Side-chain swaps in a nanobody against an SP-RING-type domain

The target was an SP-RING-type domain-containing protein from Metazoa.

Target sequence: KRWFQSNNDDSIQQTGILVSLKCPITFKRIQLPARGADCKHIQCFDLQSYLQLNCDRGTWRCPVCNNSAQLEGLEVDQYIWGILSGVNNNKMEVEEITIDPSANWKAHSRETDEEASLSSF

Starting nanobody, numbered sequentially along the chain: QVQLQESGGGLVQAGGSLRLSCAVSGSILRILMADWYRQAPGKQRELVASLGTFDRTNYADSVKGRFTITRDNAKNTVYLQMNSLKPEDTAVYYCHALAVVLTRSGKLSHYWGQGTQVTVSS

A model of the two together, with the target as the first chain:
């Protein structure tokens, strides 16, 4: 939603943004999707995995964009969290999704099969 | 509003046990980390036990083997089981939590309780 507005004003340079539901730290399903305050991307990392990575001796850098992502600036993305909850509740084997400018999403697959769900949160 | 409320403190004889509870109320999504601190009269506040992400625990050397920190996510409550209590454990015990609150952005915030007195007599 706001990511399309902040990154691109043209009406259709992208029909949708590809977003992974897997954490770039662990390569496992994100449980609590988070970003830092300075991140300029929709892609999230898993909050608890990020905290575990940084608790002892961490640089506190976003694994997606390498911007500073200090503890006090971390935020859970409630839109992506809603999507993950829906995917998990329906036991869908979805690793990536496409999000369009209207904030609708669908499962991404190699064959562009029928989406697992269209949901509004 | 999110609030932490400690309970379970009181007077106990040396060698006894207490279980402190820290209940988190309000619109909270998840407790991510929790700690127990204590402050004895005339001393600095010290970390006693911590419960990190994925329930990793750490303890101050002075309580290792005697105290256990746990939590119950269904009740949004953190516990400190204190066994083999000594007069040196006399202090006000404070609960601290790092938690996610359901707001417009889902920010992480630190929350503190007001403390509960534990007194261990000889």
């Amino acid at each position: 939603k706001r990511w399309f507005q902040s990154n691109n004003d043209d009406s259709i340079q992208q029909t949708g943004i590809l977003v992974s539901l897997k954490c770039p730290i662990t390569f496992k399903r994100i449980q609590l999707p988070a970003r830092g305050a300075d991140c300029k991307h929709i892609q999230c990392f898993d909050l608890q995995s990020y905290l575990q990575l940084n608790c002892d001796r961490g640089t506190w850098r976003c694994p997606v964009c390498n911007n500073s992502a200090q503890l006090e600036g971390l935020e859970v993305d409630q839109y992506i969290w809603g999507i993950l909850s829906g995917v998990n509740n329906n036991k869908m084997e979805v690793e990536e999704i496409t999000i369009d400018p209207s904030a609708n999403w669908k499962a991404h697959s190699r064959e562009t099969d029928e989406e697992a769900s269209l949901s509004s949160f | 509003q999110v609030q932490l409320q400690e309970s379970g403190g009181g007077l106990v004889q040396a060698g006894g046990s207490l279980r402190l509870s820290c209940a988190v109320s309000g619109s909270i999504l998840r407790i991510l980390m929790a700690d127990w601190y204590r402050q004895a009269p005339g001393k600095q506040r010290e970390l006693v036990a911590s419960l990190g992400t994925f329930d990793r625990t750490n303890y101050a050397d002075s309580v290792k083997g005697r105290f256990t920190i746990t939590r119950d996510n269904a009740k949004n409550t953190v516990y400190l089981q204190m066994n083999s209590l000594k007069p040196e454990d006399t202090a006000v015990y404070y609960c601290h939590a790092l938690a996610v609150v359901l707001t417009r952005s889902g920010k992480l915030s630190h929350y503190w309780g007001q403390g509960t007195q534990v007194t261990v007599s000889s």

Every structure and outcome here was predicted by computer, and none was tested in the laboratory.

Round 1. Predicted affinity after R104V and K107R, both in the binder's CDR3, stood about level with that of the parent sequence, the best design so far. Arg104 had only grazed the target's Gln78, whereas valine made a backbone hydrogen bond to it. Lys107 had rested against the target's Glu75, while arginine merely brushed Glu72 and Leu74. A gain and a loss may have cancelled, and neither swap was kept.

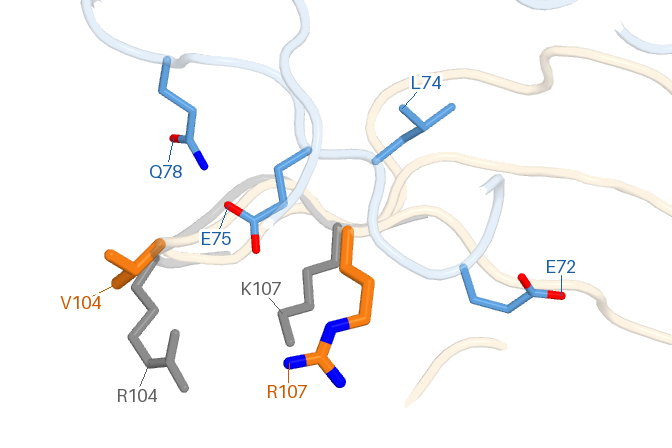
K107R and R104V near target Glu72, Leu74, Glu75 and Gln78, with old side chains in gray, new ones in orange and target residues in blue. The close-ups each come from a single predicted structure, whose polar contacts are dashed; the description keeps to bonds found in a majority of the models.

Round 2. With F54I in CDR2 and L102F in CDR3, the modelled interaction suffered badly. The binder's Phe54 had lain against Gln48, Ser49 and Gln52 on a target helix, while Leu102 had no lasting contact. The variant could not be placed reliably, so there were no new contacts to read. Perhaps isoleucine could not cover the helix as a flat ring did, though the swap at 102 might also have been responsible. We stayed with the parent sequence.

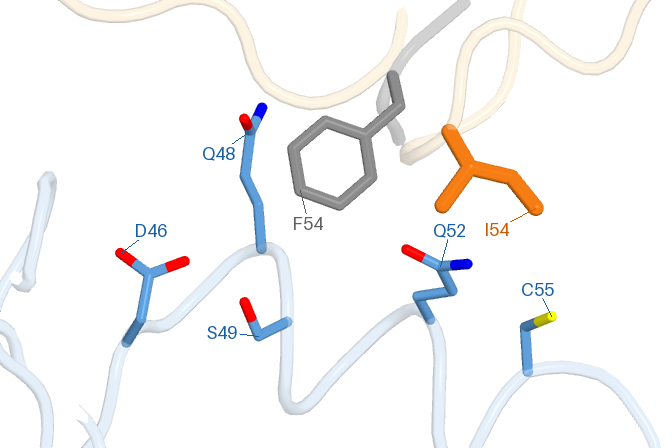
F54I beside target Gln48, Ser49 and Gln52.

Round 3. After R30S in CDR1 and K107R in CDR3, the binder was predicted to hold the target about as tightly as the parent sequence did. Arg30 had leaned on Leu32 in a target loop, which the short serine hardly reached. Arginine at 107 again made only glancing contact, now with the target's Leu74 and Glu75. Both contacts faded at little apparent cost, suggesting that neither was essential. The swaps were set aside.

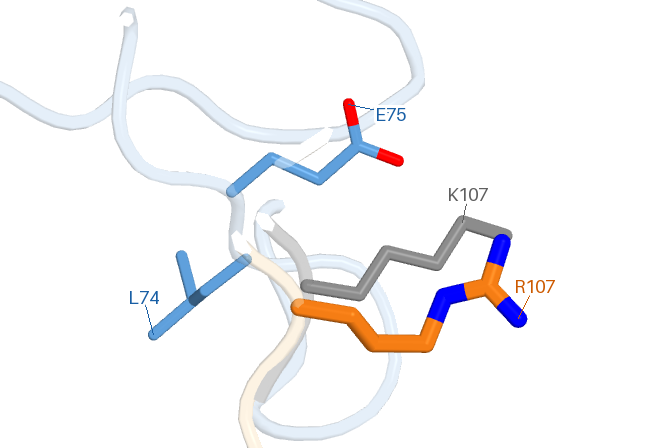
K107R beside target Leu74 and Glu75.

Round 4. Introduced into CDR3, R104L and S105H left computed binding essentially unchanged. Leucine at 104 gave up arginine's faint touch on the target's Gln78. Histidine at 105, like serine before it, only skimmed the target's Glu75, Val76 and Gln78. Little had been made or broken, and the parent sequence stayed.

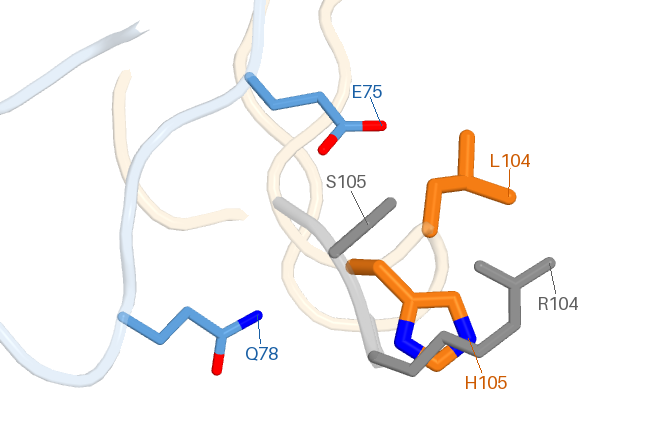
S105H and R104L near target Glu75 and Gln78.

Round 5. Expected affinity after S105R and L108V, both in CDR3, rose above that of the parent sequence. Where serine had scarcely reached, Arg105 lay against the target's Glu75 and formed a salt bridge with it, while the binder's Lys107 lost its contact there. Val108 kept leucine's packing on the target's Leu47 and Leu74 and added a hydrogen bond between its backbone and that of Leu74.

A long, positive side chain suits an exposed glutamate, and valine favors the extended backbone that pairs along a strand. Either could have helped, and the pair entered the parent sequence together.

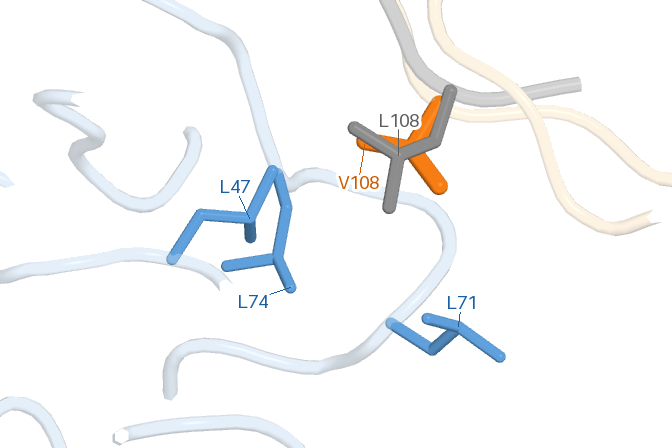
L108V among target Leu47, Leu71 and Leu74.

Round 6. With L32Y in CDR1 and R105M in CDR3, the predicted interaction deteriorated sharply, and no dependable binding arrangement emerged. The binder's Leu32 had nestled against Leu47 and Leu51 on the target helix, where a larger tyrosine with a polar tip may have fitted poorly. Uncharged methionine, meanwhile, could not have kept Arg105's salt bridge to the target's Glu75. Both swaps were dropped.

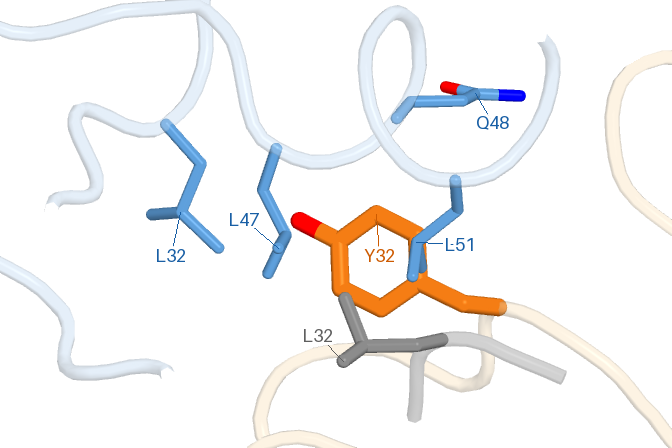
Binder swap L32Y near target Leu32, Leu47, Gln48 and Leu51.

Round 7. After L98F and V108I in CDR3, the binder was expected to hold on far more loosely than the parent sequence did. Leu98 had touched the target's Leu71, and Val108 had sat against Leu47 and Leu74. The variant's position was too uncertain to give contacts. Both swaps stayed hydrophobic but added bulk, so crowding was plausible. Size alone at 108 was a weak explanation, however, since leucine had fitted there earlier. Neither swap was retained.

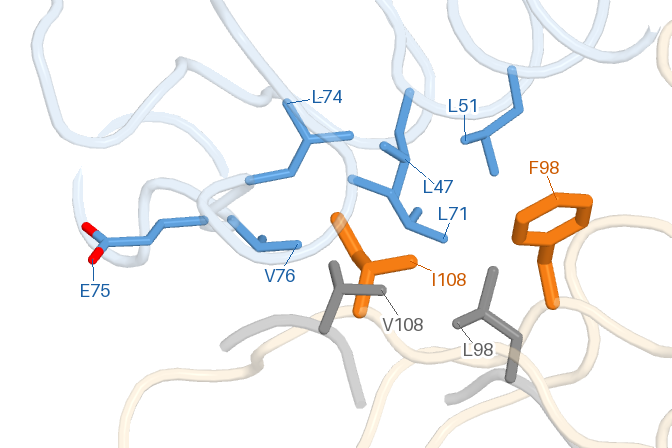
V108I and L98F near target Leu47, Leu51, Leu71 and Leu74.

Round 8. Placed in the parent sequence, F54L in CDR2 and G106R in CDR3 severely impaired modelled binding, leaving no trustworthy complex. Gly106 had been hydrogen-bonded, backbone to backbone, with Val76 on the target's strand, and arginine brought bulk and charge to that spot. The binder's Phe54 also lost the ring that had covered the target's Gln48, Ser49 and Gln52. That echoed round 2, though again a second swap clouded the cause. We discarded both.

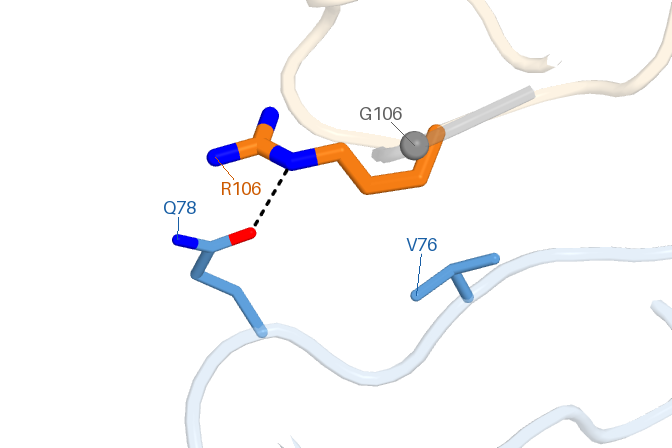
G106R beside target Val76 and Gln78.

Round 9. Computed affinity after T53P in CDR2 and G106L in CDR3 exceeded that of the parent sequence. Leu106 preserved glycine's backbone bond to the target's Val76 and added side-chain packing on Val76, Gln78 and Trp81. Pro53 gave up threonine's hydrogen bond to the backbone of the target's Gln48, but still pressed on Gln48 and Leu51 and now reached Gln52. Elsewhere, the binder's Met33 left the target's Leu51, and its Thr103 lost a backbone bond to Gln78.

Covering more of the target, including the greasy valine and tryptophan, presumably outweighed those losses, although the credit could not be divided. Both swaps were carried forward.

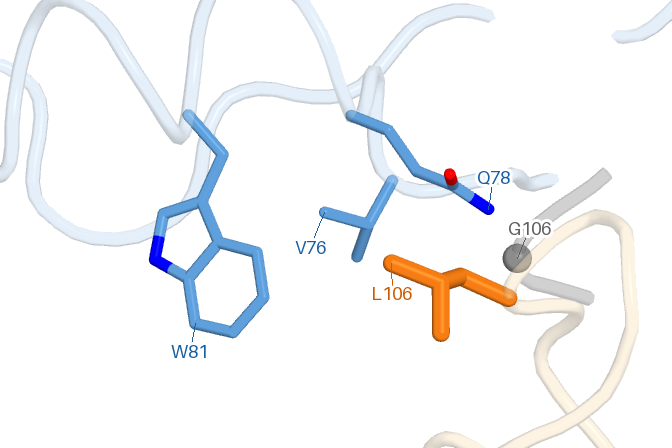
G106L near target Val76, Gln78 and Trp81.

Round 10. With R56F in CDR2 and L106K in CDR3, the computed interaction suffered heavily, and the binder found no convincing placement. Arg56 had only brushed the target's Gln52, whereas Leu106 had covered Val76, Gln78 and Trp81. As with arginine in round 8, a charge may have been unwelcome on that largely nonpolar patch, though the new phenylalanine could not be cleared. The parent sequence stood.

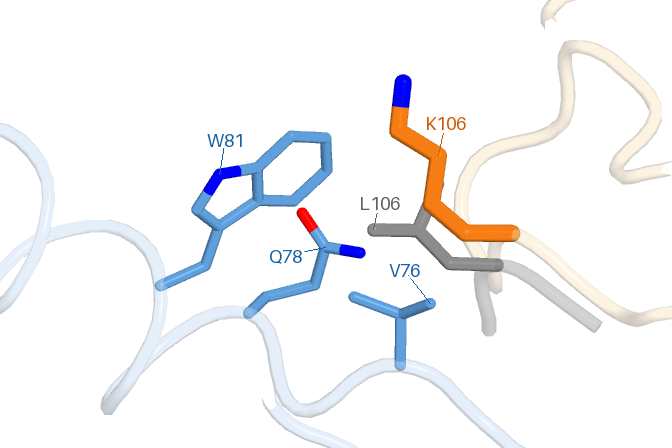
L106K near target Val76, Gln78 and Trp81.

Round 11. After R30Y in CDR1 and L106V in CDR3, the binder's predicted grip was much looser than that of the parent sequence. Arg30 had rested on the target's Leu32, and Leu106 had extended to Trp81, but the variant's contacts could not be established. Shorter reach alone would hardly explain this, because glycine had been tolerated at 106. Valine's branching next to the backbone, or the tyrosine ring at 30, may have interfered. Neither was kept.

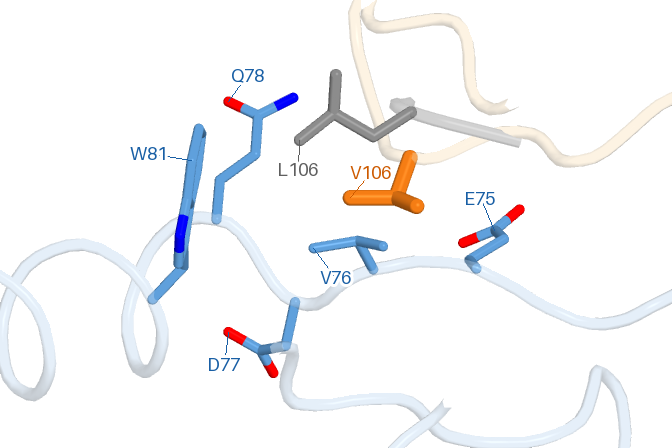
L106V, with the variant overlaid on the earlier design's pose, near target Val76, Gln78 and Trp81.

Round 12. Swapped into the parent sequence, R30V in CDR1 and P53S in CDR2 greatly weakened expected binding, and no credible docked structure remained. Pro53 had fitted against the target's Gln48, Leu51 and Gln52, and serine offered less nonpolar surface than either proline or the original threonine. Valine replaced the arginine that had lain on the target's Leu32. Since serine had been tolerated at 30, suspicion leaned toward position 53, although valine might have caused its own trouble. Both were abandoned.

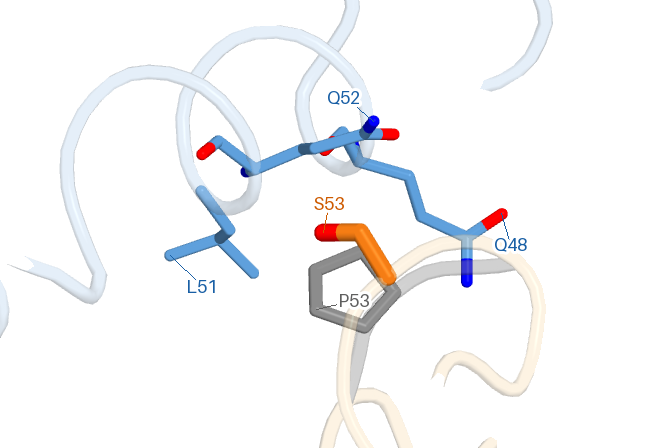
P53S, with the variant overlaid on the earlier design's pose, near target Gln48, Leu51 and Gln52.

Round 13. Modelled affinity after L29V in CDR1 and V100I in CDR3 stood above that of the parent sequence. Val29 lay on the target's Trp81, as leucine had. Ile100 kept valine's contact with the target's Val76 and also reached its Leu32 and Leu47, while the binder's Arg104 lost a backbone bond to Gln78. Isoleucine's extra carbon plausibly filled a hydrophobic gap, but that swap was never tried alone. Both joined the parent sequence.

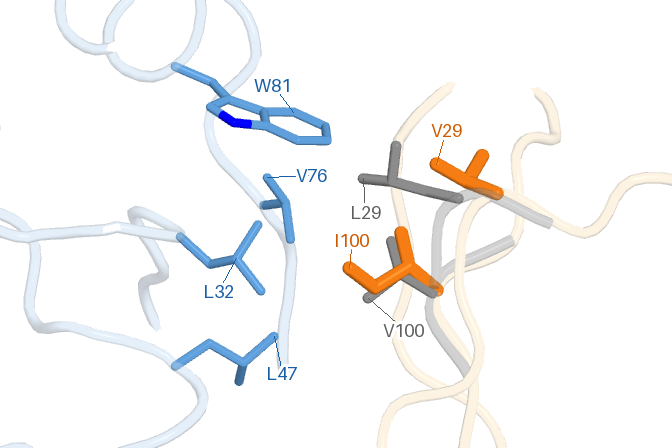
V100I and L29V near target Leu32, Leu47, Val76 and Trp81.

Round 14. With S109G and H110A in CDR3, the predicted interaction was largely unaffected. Neither position touched the target consistently, before or after, which probably explained the tolerance. The binder's Arg105 lost its packing against the target's Glu75 without evident penalty. The parent sequence was retained.

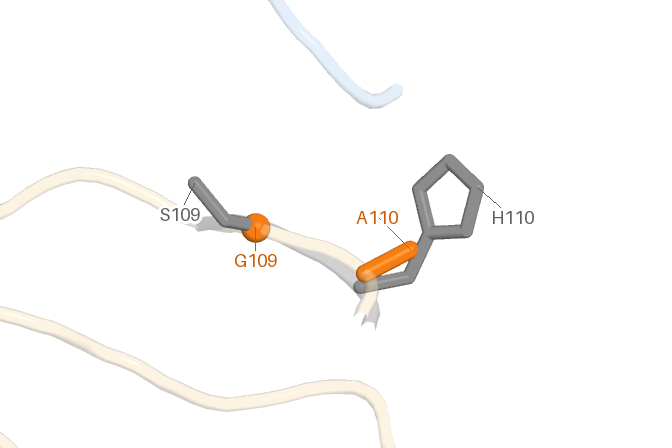
H110A and S109G, with no target residue near enough to be drawn.

Round 15. After M33L in CDR1 and L106W in CDR3, the binder was computed to hold the target more loosely than the parent sequence did. Leu33 touched the target's Leu51 instead of methionine's partner, Cys55. Trp106 kept the backbone bond to Val76 and the same neighbors as leucine.

Farther away, the binder's Phe54 gained a backbone bond to the target's Gln48, but Pro53 lost contact with that residue, Ile100 with the target's Leu32, and Val108 with Leu47. The bulky tryptophan or the reshaped residue 33 may have nudged the binder out of its close fit. Neither swap was adopted.

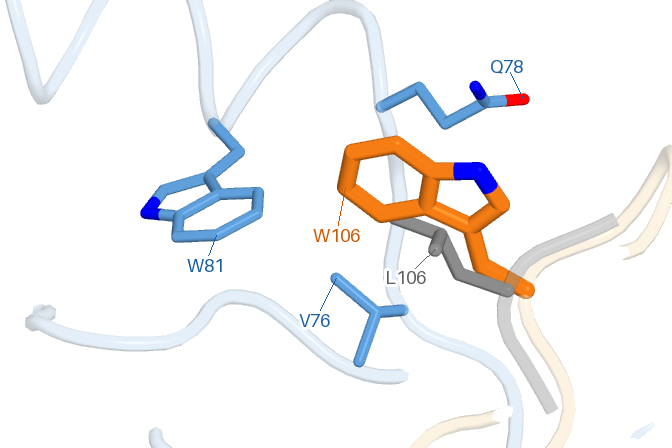
L106W near target Val76, Gln78 and Trp81.

The best design overall thus came from round 13 and carried L29V, T53P, V100I, S105R, G106L and L108V. Its predicted binding was far better than that of the starting nanobody, and its interface was modelled with confidence.

Final sequence: QVQLQESGGGLVQAGGSLRLSCAVSGSIVRILMADWYRQAPGKQRELVASLGPFDRTNYADSVKGRFTITRDNAKNTVYLQMNSLKPEDTAVYYCHALAIVLTRRLKVSHYWGQGTQVTVSS

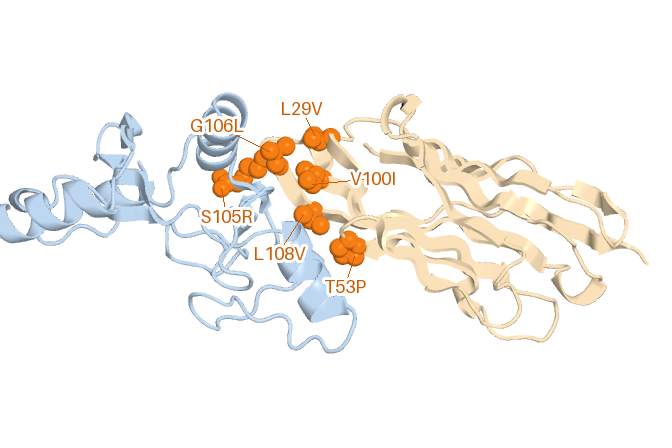
The whole final complex, with the target in pale blue, the binder in pale orange and side chains that differ from the start as orange spheres.

So what did this target want? The predictions favored a CDR3 that paired its backbone with the target's Leu74 and Val76, through binder positions 108 and 106. They favored moderately sized aliphatic side chains there and nearby: valine at 108, leucine at 106 reaching the target's Trp81, isoleucine at 100 between its Leu32, Leu47 and Val76, and leucine at 98 on its Leu51 and Leu71. Arginine at 105 supplied a positive partner for the target's Glu75.

Along the target helix from Leu47 to Cys55, the favored binder residues were Leu32, Met33, Pro53 and the aromatic Phe54, while Val29 covered the target's Trp81. Binder positions 104, 107, 109 and 110 tolerated the swaps tried.

Because swaps always came in pairs, the warnings remained inferences. The predictions argued against charge, valine or tryptophan at 106, larger rings at 32 or 98, isoleucine at 108, serine at 53, tyrosine or valine at 30, and giving up the ring at 54 or the charge at 105.